# Designing a nanobody against the cytochrome c oxidase copper chaperone

The target is the cytochrome c oxidase copper chaperone from leotiomyceta.

Target sequence: MSWFFGSSKGAAEQTPAPAAAQSTSTEKPKPCCVCKTEKAARDDCMLFSKSDDPAQECKPLIEQYKACMAGYGFKV

Starting nanobody, numbered sequentially along the chain: EVQLVESGGGLVQPGGSLTLSCAASGSLLGLSLMAWYRQAPGKKRELVAGITDAGRIDYMDSVKGRFTISRDNAKNSVYLQMNSLRAEDTAVYYCAADSMRRADRLYWGQGTLVTVSS

Co-folded model of the target and the binder:
Amino acid sequence: MSWFFGSSKGAAEQTPAPAAAQSTSTEKPKPCCVCKTEKAARDDCMLFSKSDDPAQECKPLIEQYKACMAGYGFKV
Amino acid sequence: EVQLVESGGGLVQPGGSLTLSCAASGSLLGLSLMAWYRQAPGKKRELVAGITDAGRIDYMDSVKGRFTISRDNAKNSVYLQMNSLRAEDTAVYYCAADSMRRADRLYWGQGTLVTVSS
């Protein structure tokens, strides 16, 4: 048999547009579970540092992680 | 507040094996990164192996395939299995860790001496 015309009419689209309002920060998540991107960047810098003082070498990333955590109310 | 206690160092012949252990103590300690460093006399301290709480692992090139780092989160402990030891591995080995409560600081143990000599 030949080819066929695929889908005849796929309604305009499947639009399960999730609500963008997600200001549900009334309960604090655990410190382990927020700012993961910033934490991963800091952890990678600390892990791969060749310096005698990795915390000094990684200070910009540490400050970025600390700022993110402060937004959730965590002092790190 | 966080205390790290190393053990397992000693004298071993080339080609031998040792397992280093490091236990962290402190209430409700969440450890993010645990690592082993070493320092030979007159040399800079260098990272030997590290492991993050997410399971990322890195080894210095000269120990890959010979050393294995692992962690036991239930015991707040990190281990370094050292195989095929060489004279160049002779150093004081230090456990280091950070916690999820102190992002700008590593905690250090007192060190355990490993001597590889025939």
């Amino acid at each position: 048999m030949s080819w066929f015309f695929g889908s005849s009419k796929g309604a305009a689209e499947q639009t399960p547009a999730p609500a963008a309002a997600q200001s549900t920060s009334t309960e604090k998540p655990k410190p382990c579970c927020v700012c993961k991107t910033e934490k991963a960047a800091r952890d990678d810098c600390m892990l791969f540092s060749k310096s005698d003082d990795p915390a000094q070498e990684c200070k910009p990333l540490i400050e970025q992680y600390k700022a993110c955590m402060a937004g959730y109310g965590f002092k790190v | 507040e966080v205390q790290l206690v190393e053990s397992g160092g000693g004298l071993v012949q080339p080609g031998g094996s040792l397992t280093l252990s490091c236990a962290a103590s402190g209430s409700l300690l969440g450890l993010s990164l645990m690592a082993w460093y070493r320092q030979a006399p007159g040399k800079k301290r260098e990272l030997v192996a590290g492991i993050t709480d997410a399971g990322r692992i890195d080894y210095m090139d000269s120990v890959k395939g010979r050393f294995t780092i692992s962690r036991d989160n239930a015991k707040n402990s990190v281990y370094l299995q050292m195989n095929s030891l060489r004279a160049e591995d002779t150093a004081v080995y230090y456990c280091a860790a950070d916690s999820m409560r102190r992002a700008d600081r590593l905690y250090w143990g007192q060190g355990t001496l490993v001597t590889v000599s025939s």

Every structure and outcome here expresses a computational model's judgment of the interface, and none has been measured in a laboratory.

## CDR3 and the target's C-terminal end

Step 1 makes R101M in the binder's CDR3, and the mutation is predicted to be tolerated. The arginine only grazes target K75 and V76, whereas methionine rests against target P31 and V76. A nonpolar side chain suits these loop residues, but the closer fit brings no clear gain, and the starting sequence remains the best design so far.

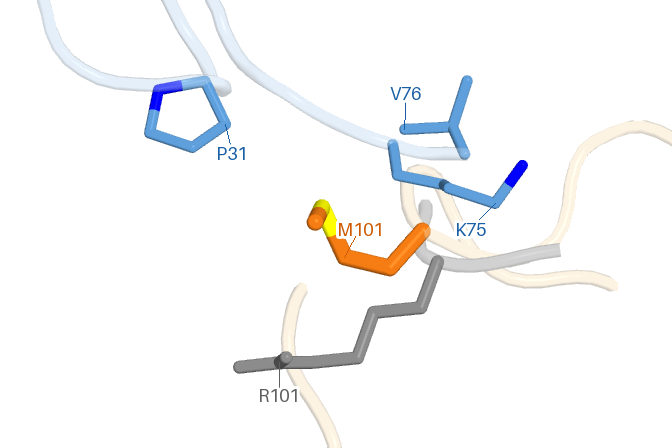
R101M beside target P31, K75 and V76, with the old side chain in gray, the new one in orange and target residues in blue. In every panel, a dashed line is a polar contact in that particular model; the discussion ignores those that don't recur across predictions.

Step 2, G50Y/A103Y, leaves predicted binding about level. In CDR2, Y50 lies against target L47, which glycine hardly reaches. In CDR3, Y103 keeps alanine's backbone hydrogen bond to target R42 and its contacts with Y65 and V76, and adds target K39. Binder L33 also gains contact with target D43. However, binder S32 loses its hydrogen bond to target D43, D58 leaves target F48, and D104 loses its salt bridge to target K66. The gains and losses may cancel, and neither tyrosine is kept.

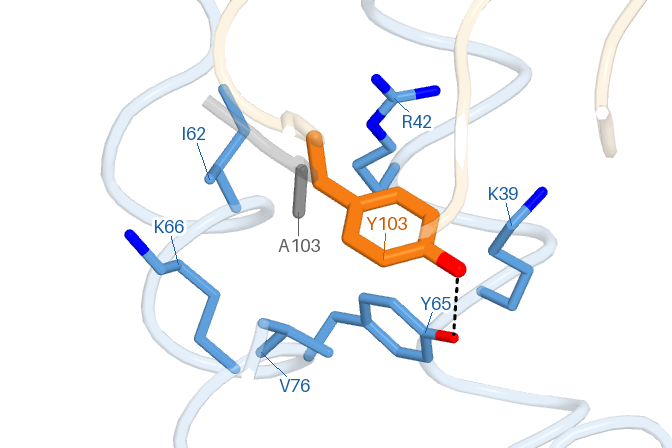
A103Y among target K39, R42, Y65, K66 and V76.

In step 3, L33K/A103V is predicted to be harmless, and it is not carried forward. Binder L33 in CDR1 normally sits against M46 and L47 on a target helix, so lysine brings a charge to a hydrophobic patch, while valine enlarges position 103 beside target Y65 and V76. The variant cannot be placed reliably on the target, which makes this weak evidence that either side chain fits.

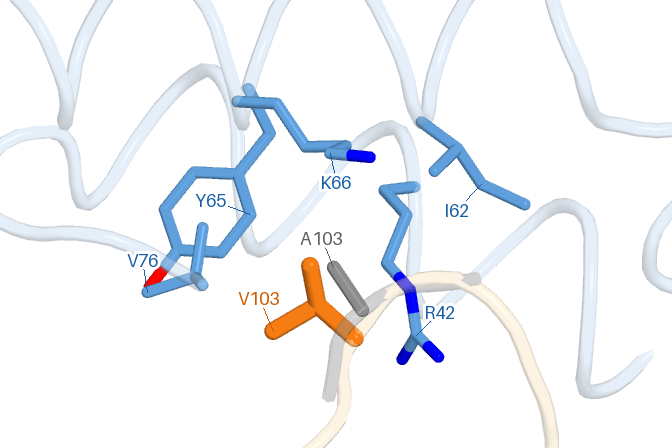
A103V with target R42, I62, Y65, K66 and V76.

Step 4 tries S32K/A103S, which is predicted to diminish binding. Binder S32 in CDR1 hydrogen-bonds to target K39 and D43, and a lysine there might be repelled by K39. Serine at 103 would put a hydroxyl where alanine's methyl meets target Y65 and V76. Either could be at fault, but the variant's placement is too uncertain to tell, and both are dropped.

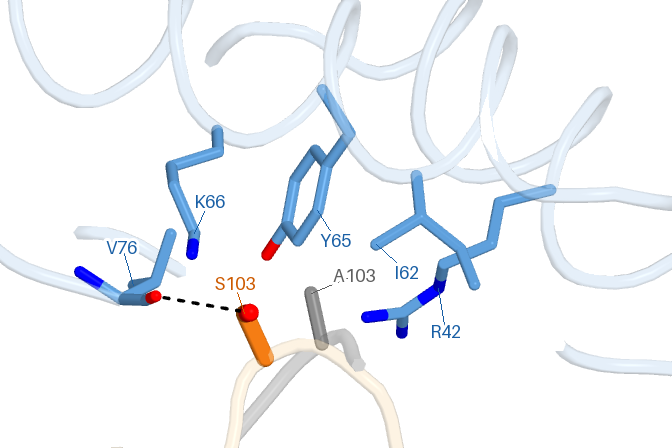
A103S near target R42, I62, Y65, K66 and V76.

## CDR1 and CDR2 along the target helix from D43 to F48

The pair in step 5, L33I/R56I, is predicted to be tolerated. Isoleucine at 33 keeps target M46 but exchanges L47 for D43. In CDR2, I56 gives up arginine's salt bridge to target D44 and only brushes L47. That salt bridge seems dispensable in this combination, but the best design so far stays unchanged.

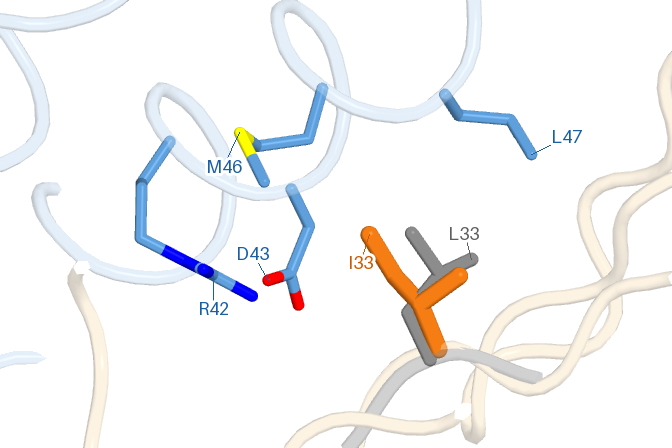
L33I against target R42, D43, M46 and L47.

Step 6 makes L33I/D58N, and the result is superior by the score. I33 again meets target D43 and M46. In CDR2, N58 keeps aspartate's contacts with target L47 and F48 and adds a hydrogen bond to the L47 backbone, while binder R56 also settles against that leucine. A neutral amide plausibly suits this hydrophobic spot better than a carboxylate, and it can donate a hydrogen bond. D58N is not tested alone, however, so the credit belongs to the pair. Both mutations enter the best design so far.

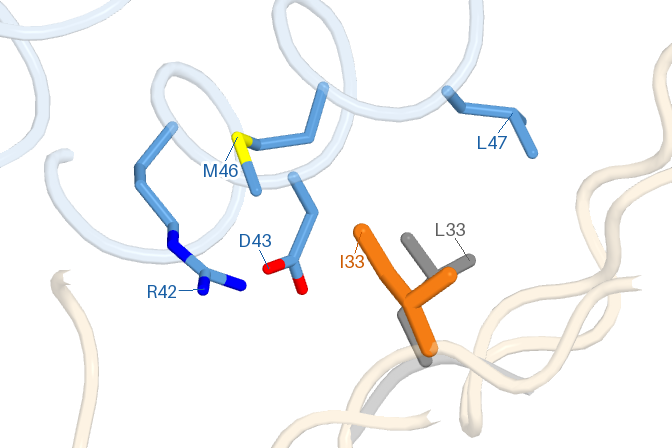
L33I, here paired with D58N, beside target R42, D43, M46 and L47.

## CDR3 around target R42 and M46

In step 7, D98A is predicted to boost binding. This CDR3 aspartate forms a salt bridge with target R42, but it also lies close to the negative charge of target D43. Alanine makes only glancing contact with target R42 and M46. Meanwhile, binder S32 switches a hydrogen bond from target K39 to R42, A103 gains contact with target K66, and R56 leaves target L47.

A likely reading is that repulsion from D43, together with the cost of stripping water from a carboxylate, outweighs the salt bridge. A charged pair has to be judged with its neighbors. A98 is carried forward.

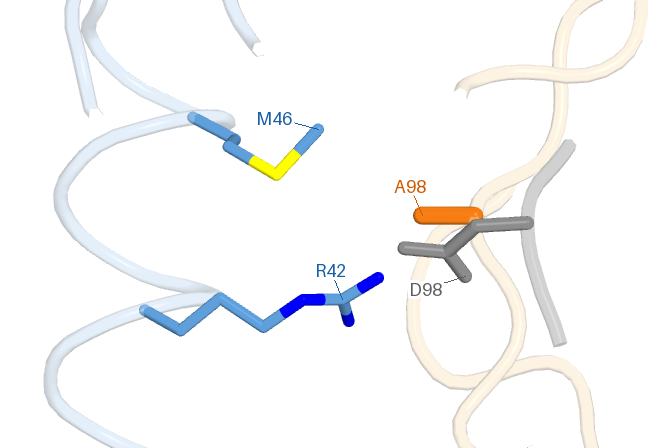
D98A next to target R42 and M46.

Step 8, S99A/R102K, is predicted to be harmful and is set aside. Binder position 99 keeps its backbone hydrogen bond to target R42. At 102, arginine lightly touches target R42 and V76, and lysine retains only the faint V76 contact. These small differences do not readily explain the loss.

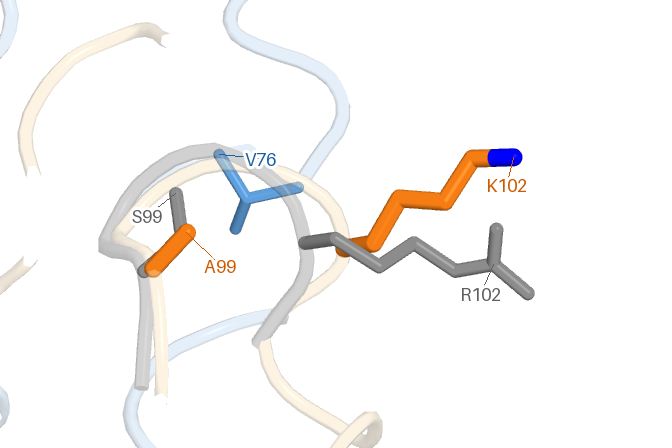
S99A/R102K shown with target V76.

With I33N/L106V in step 9, predicted binding diminishes sharply. In the best design so far, I33 lies against target D43, and L106 in CDR3 covers target M46 and P54. Asparagine makes the first position polar, and valine shortens the second. Both could weaken the hydrophobic cover around this helix, although the model offers no dependable arrangement to confirm it. Neither is kept.

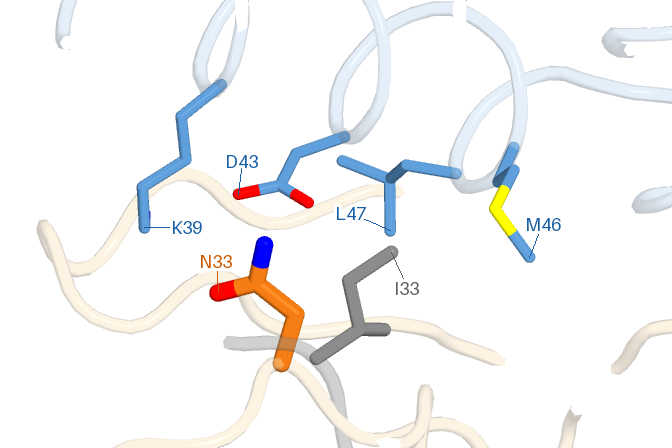
I33N, with the variant laid onto the earlier design's pose, near target K39, D43, M46 and L47.

## The CDR2 edge at target D44

Step 10 combines R56V/A103V and is predicted to be harmless. V56 loses the salt bridge to target D44 but keeps contact with F48 and adds L47. V103 preserves alanine's backbone bond to target R42 and its contacts with Y65, K66 and V76. Elsewhere, binder K44 meets target D52, and binder M100 meets target C32. The added packing may offset the missing charge pair, but with no net advantage the variant is not adopted.

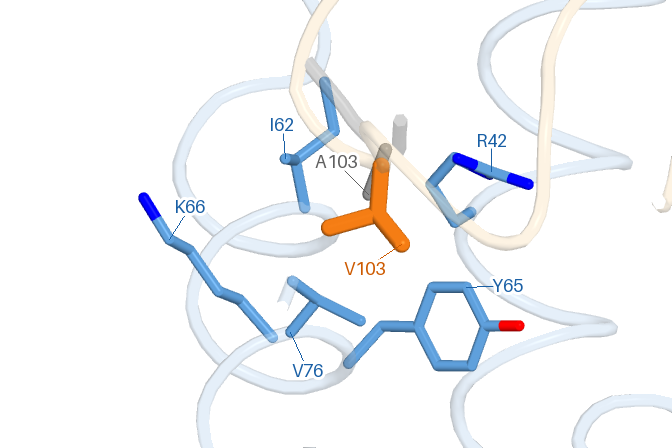
A103V surrounded by target R42, I62, Y65, K66 and V76.

Step 11 makes R56S alone, which is inferior by the score. Serine loses both the salt bridge to target D44 and the contact with F48, and it scarcely reaches L47, although binder M100 gains target C32. Together with steps 5 and 10, this suggests that position 56 can use either a positive charge or nonpolar bulk, and serine offers neither. The inference is tentative, since those steps each carry a second mutation and I56 also makes little contact. R56 stays.

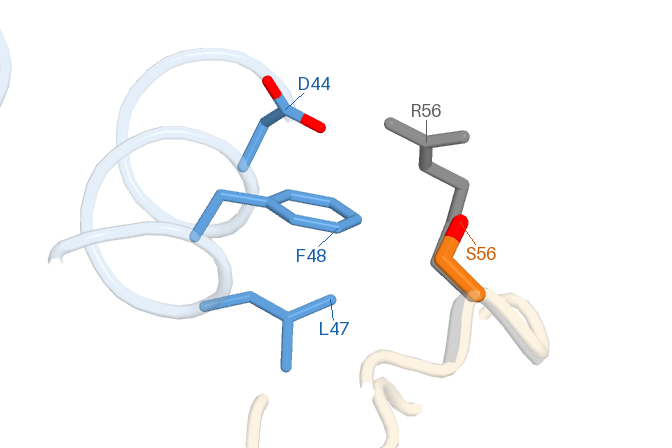
R56S facing target D44, L47 and F48.

## The flanks of the CDR3 tip

In step 12, S99W/D104F is predicted to be severely damaging. Binder S99 makes a backbone hydrogen bond to target R42, whereas W99 finds no stable partner. F104 trades the salt bridge to target K66 for contacts with M46 and A55. The binder shifts as a whole: M100 moves from target K39 to M46, and A103 loses both its bond to target R42 and its contact with Y65. The new hydrophobic contacts apparently cannot make up for displacing the loop, and the pair is discarded.

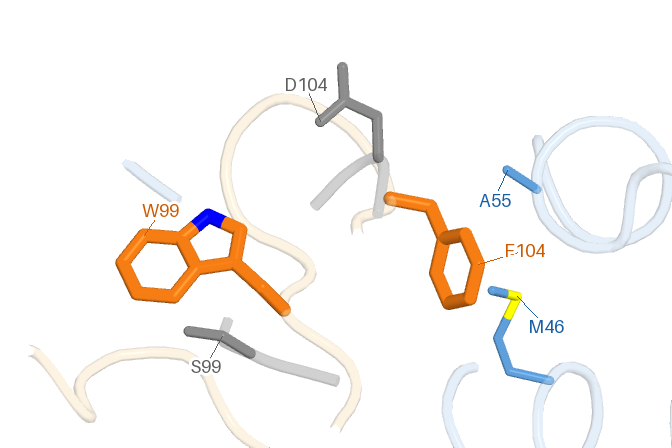
S99W/D104F with target M46 and A55, the old binder laid onto the new pose.

Step 13, S99E/A103W, is far inferior by the score and is also dropped. Both original residues bond to target R42 through the backbone, and A103 nestles against target Y65, K66 and V76. No trustworthy placement emerges for the variant. Glutamate may introduce an ill-placed charge, or tryptophan may crowd the loop. Since valine and tyrosine at 103 appear in tolerated variants, this result does not show that the position must be small.

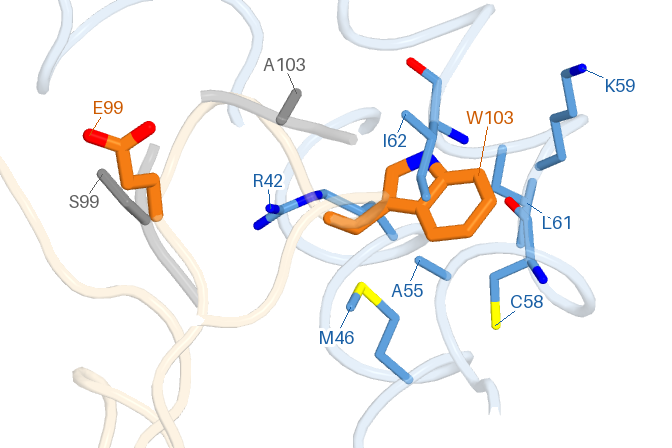
S99E/A103W, with the variant laid onto the earlier design's pose, among target R42, M46, A55, C58, K59, L61 and I62.

## CDR1 and the target loop at P31

Step 14 makes I33L/R101Y, which is predicted to be advantageous. Position 33 returns to its starting leucine and exchanges target D43 for the hydrophobic M46 and L47. Y101 lies against target P31, whereas arginine only skims K75 and V76. Binder framework residue Y37 also gains target P54, and M100 gains target C32. Aromatic rings often sit well on proline, and leucine suits its nonpolar partners, so either mutation may contribute. Both join the best design so far.

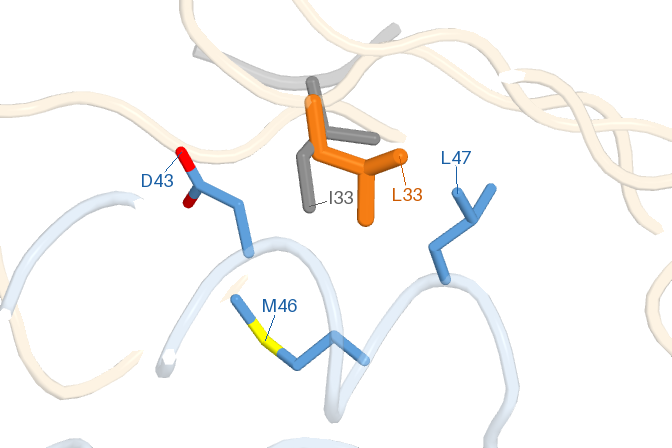
I33L beside target D43, M46 and L47.

Y101H, in step 15, is predicted to diminish binding. Histidine still rests on target P31, and binder R56 gains packing against target D44, but the salt bridge from binder D104 to target K66 disappears. Contact with P31 is evidently not the whole story, as methionine also makes it in step 1 without a gain. The larger tyrosine ring may support the loop better than histidine does, and Y101 is retained.

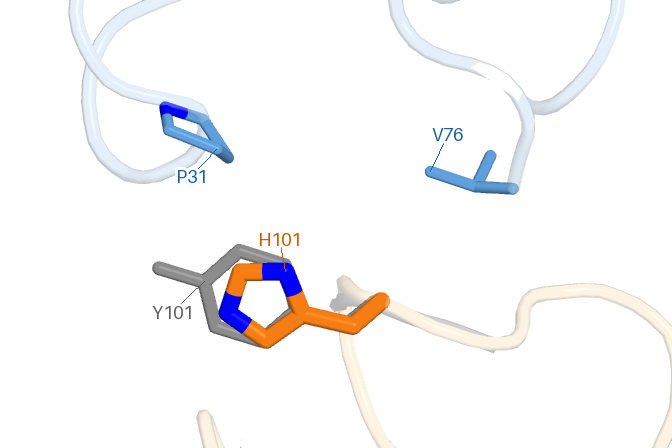
Y101H with target P31 and V76.

Step 16 tests S32A, and the change is predicted to be tolerated. Serine's hydrogen bonds to target R42 and D43 give way to slight contacts with K39, R42 and D43. Those bonds seem to add little, perhaps because water can satisfy the same charged groups. The best design so far keeps S32.

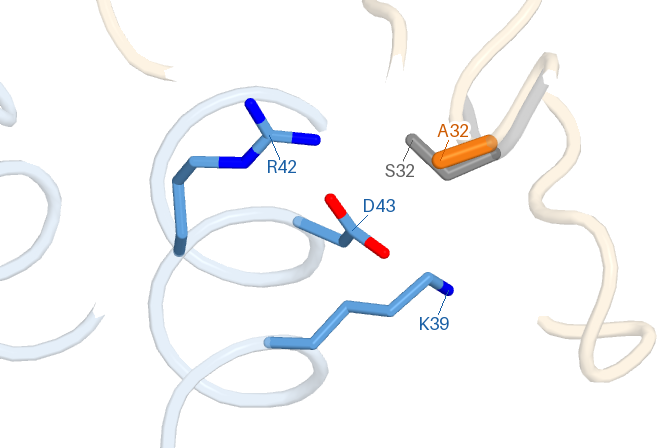
S32A near target K39, R42 and D43.

## The interface as a whole

The best design overall comes from step 14 and differs from the start by D58N/D98A/R101Y. It is far superior to the starting nanobody by the score, and its interface is predicted with moderate confidence.

Final sequence: EVQLVESGGGLVQPGGSLTLSCAASGSLLGLSLMAWYRQAPGKKRELVAGITDAGRINYMDSVKGRFTISRDNAKNSVYLQMNSLRAEDTAVYYCAAASMYRADRLYWGQGTLVTVSS

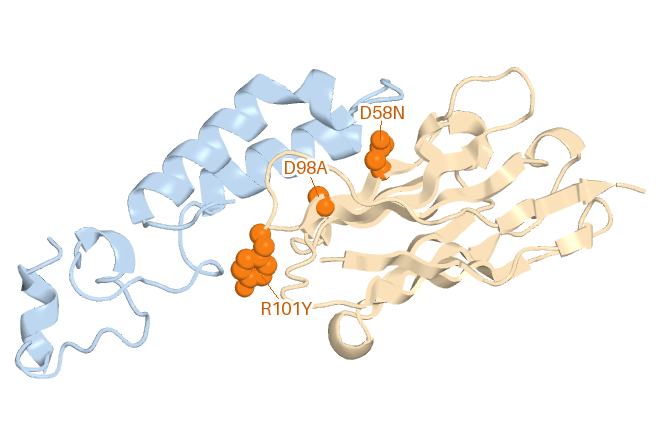
The whole final complex, with the target in pale blue, the binder in pale orange and the side chains that differ from the start as orange spheres.

The predictions favor a binder that covers the target's M46, L47 and F48 with uncharged side chains: leucine at 33 and 106, and asparagine at 58, which also bonds to the target backbone. Position 98 does better small and neutral than acidic beside target R42 and D43. Position 56 suits arginine, paired with target D44, and appears to accept a branched hydrophobic residue, while position 32 takes serine or alanine.

In CDR3, the favored arrangement holds target R42 through backbone hydrogen bonds from S99, R102 and A103. It places M100 and an aromatic Y101 against the target's P31 loop, a nonpolar side chain at 103 against target Y65 and V76, and an acidic D104 opposite target K66.

The predictions disfavor serine at 56 and histidine in place of Y101, as well as the pairs S32K/A103S and S99A/R102K. Above all, they advise against combining a polar residue at 33 with a shorter one at 106, and against pairing a bulky or acidic residue at 99 with a large aromatic at 103 or 104.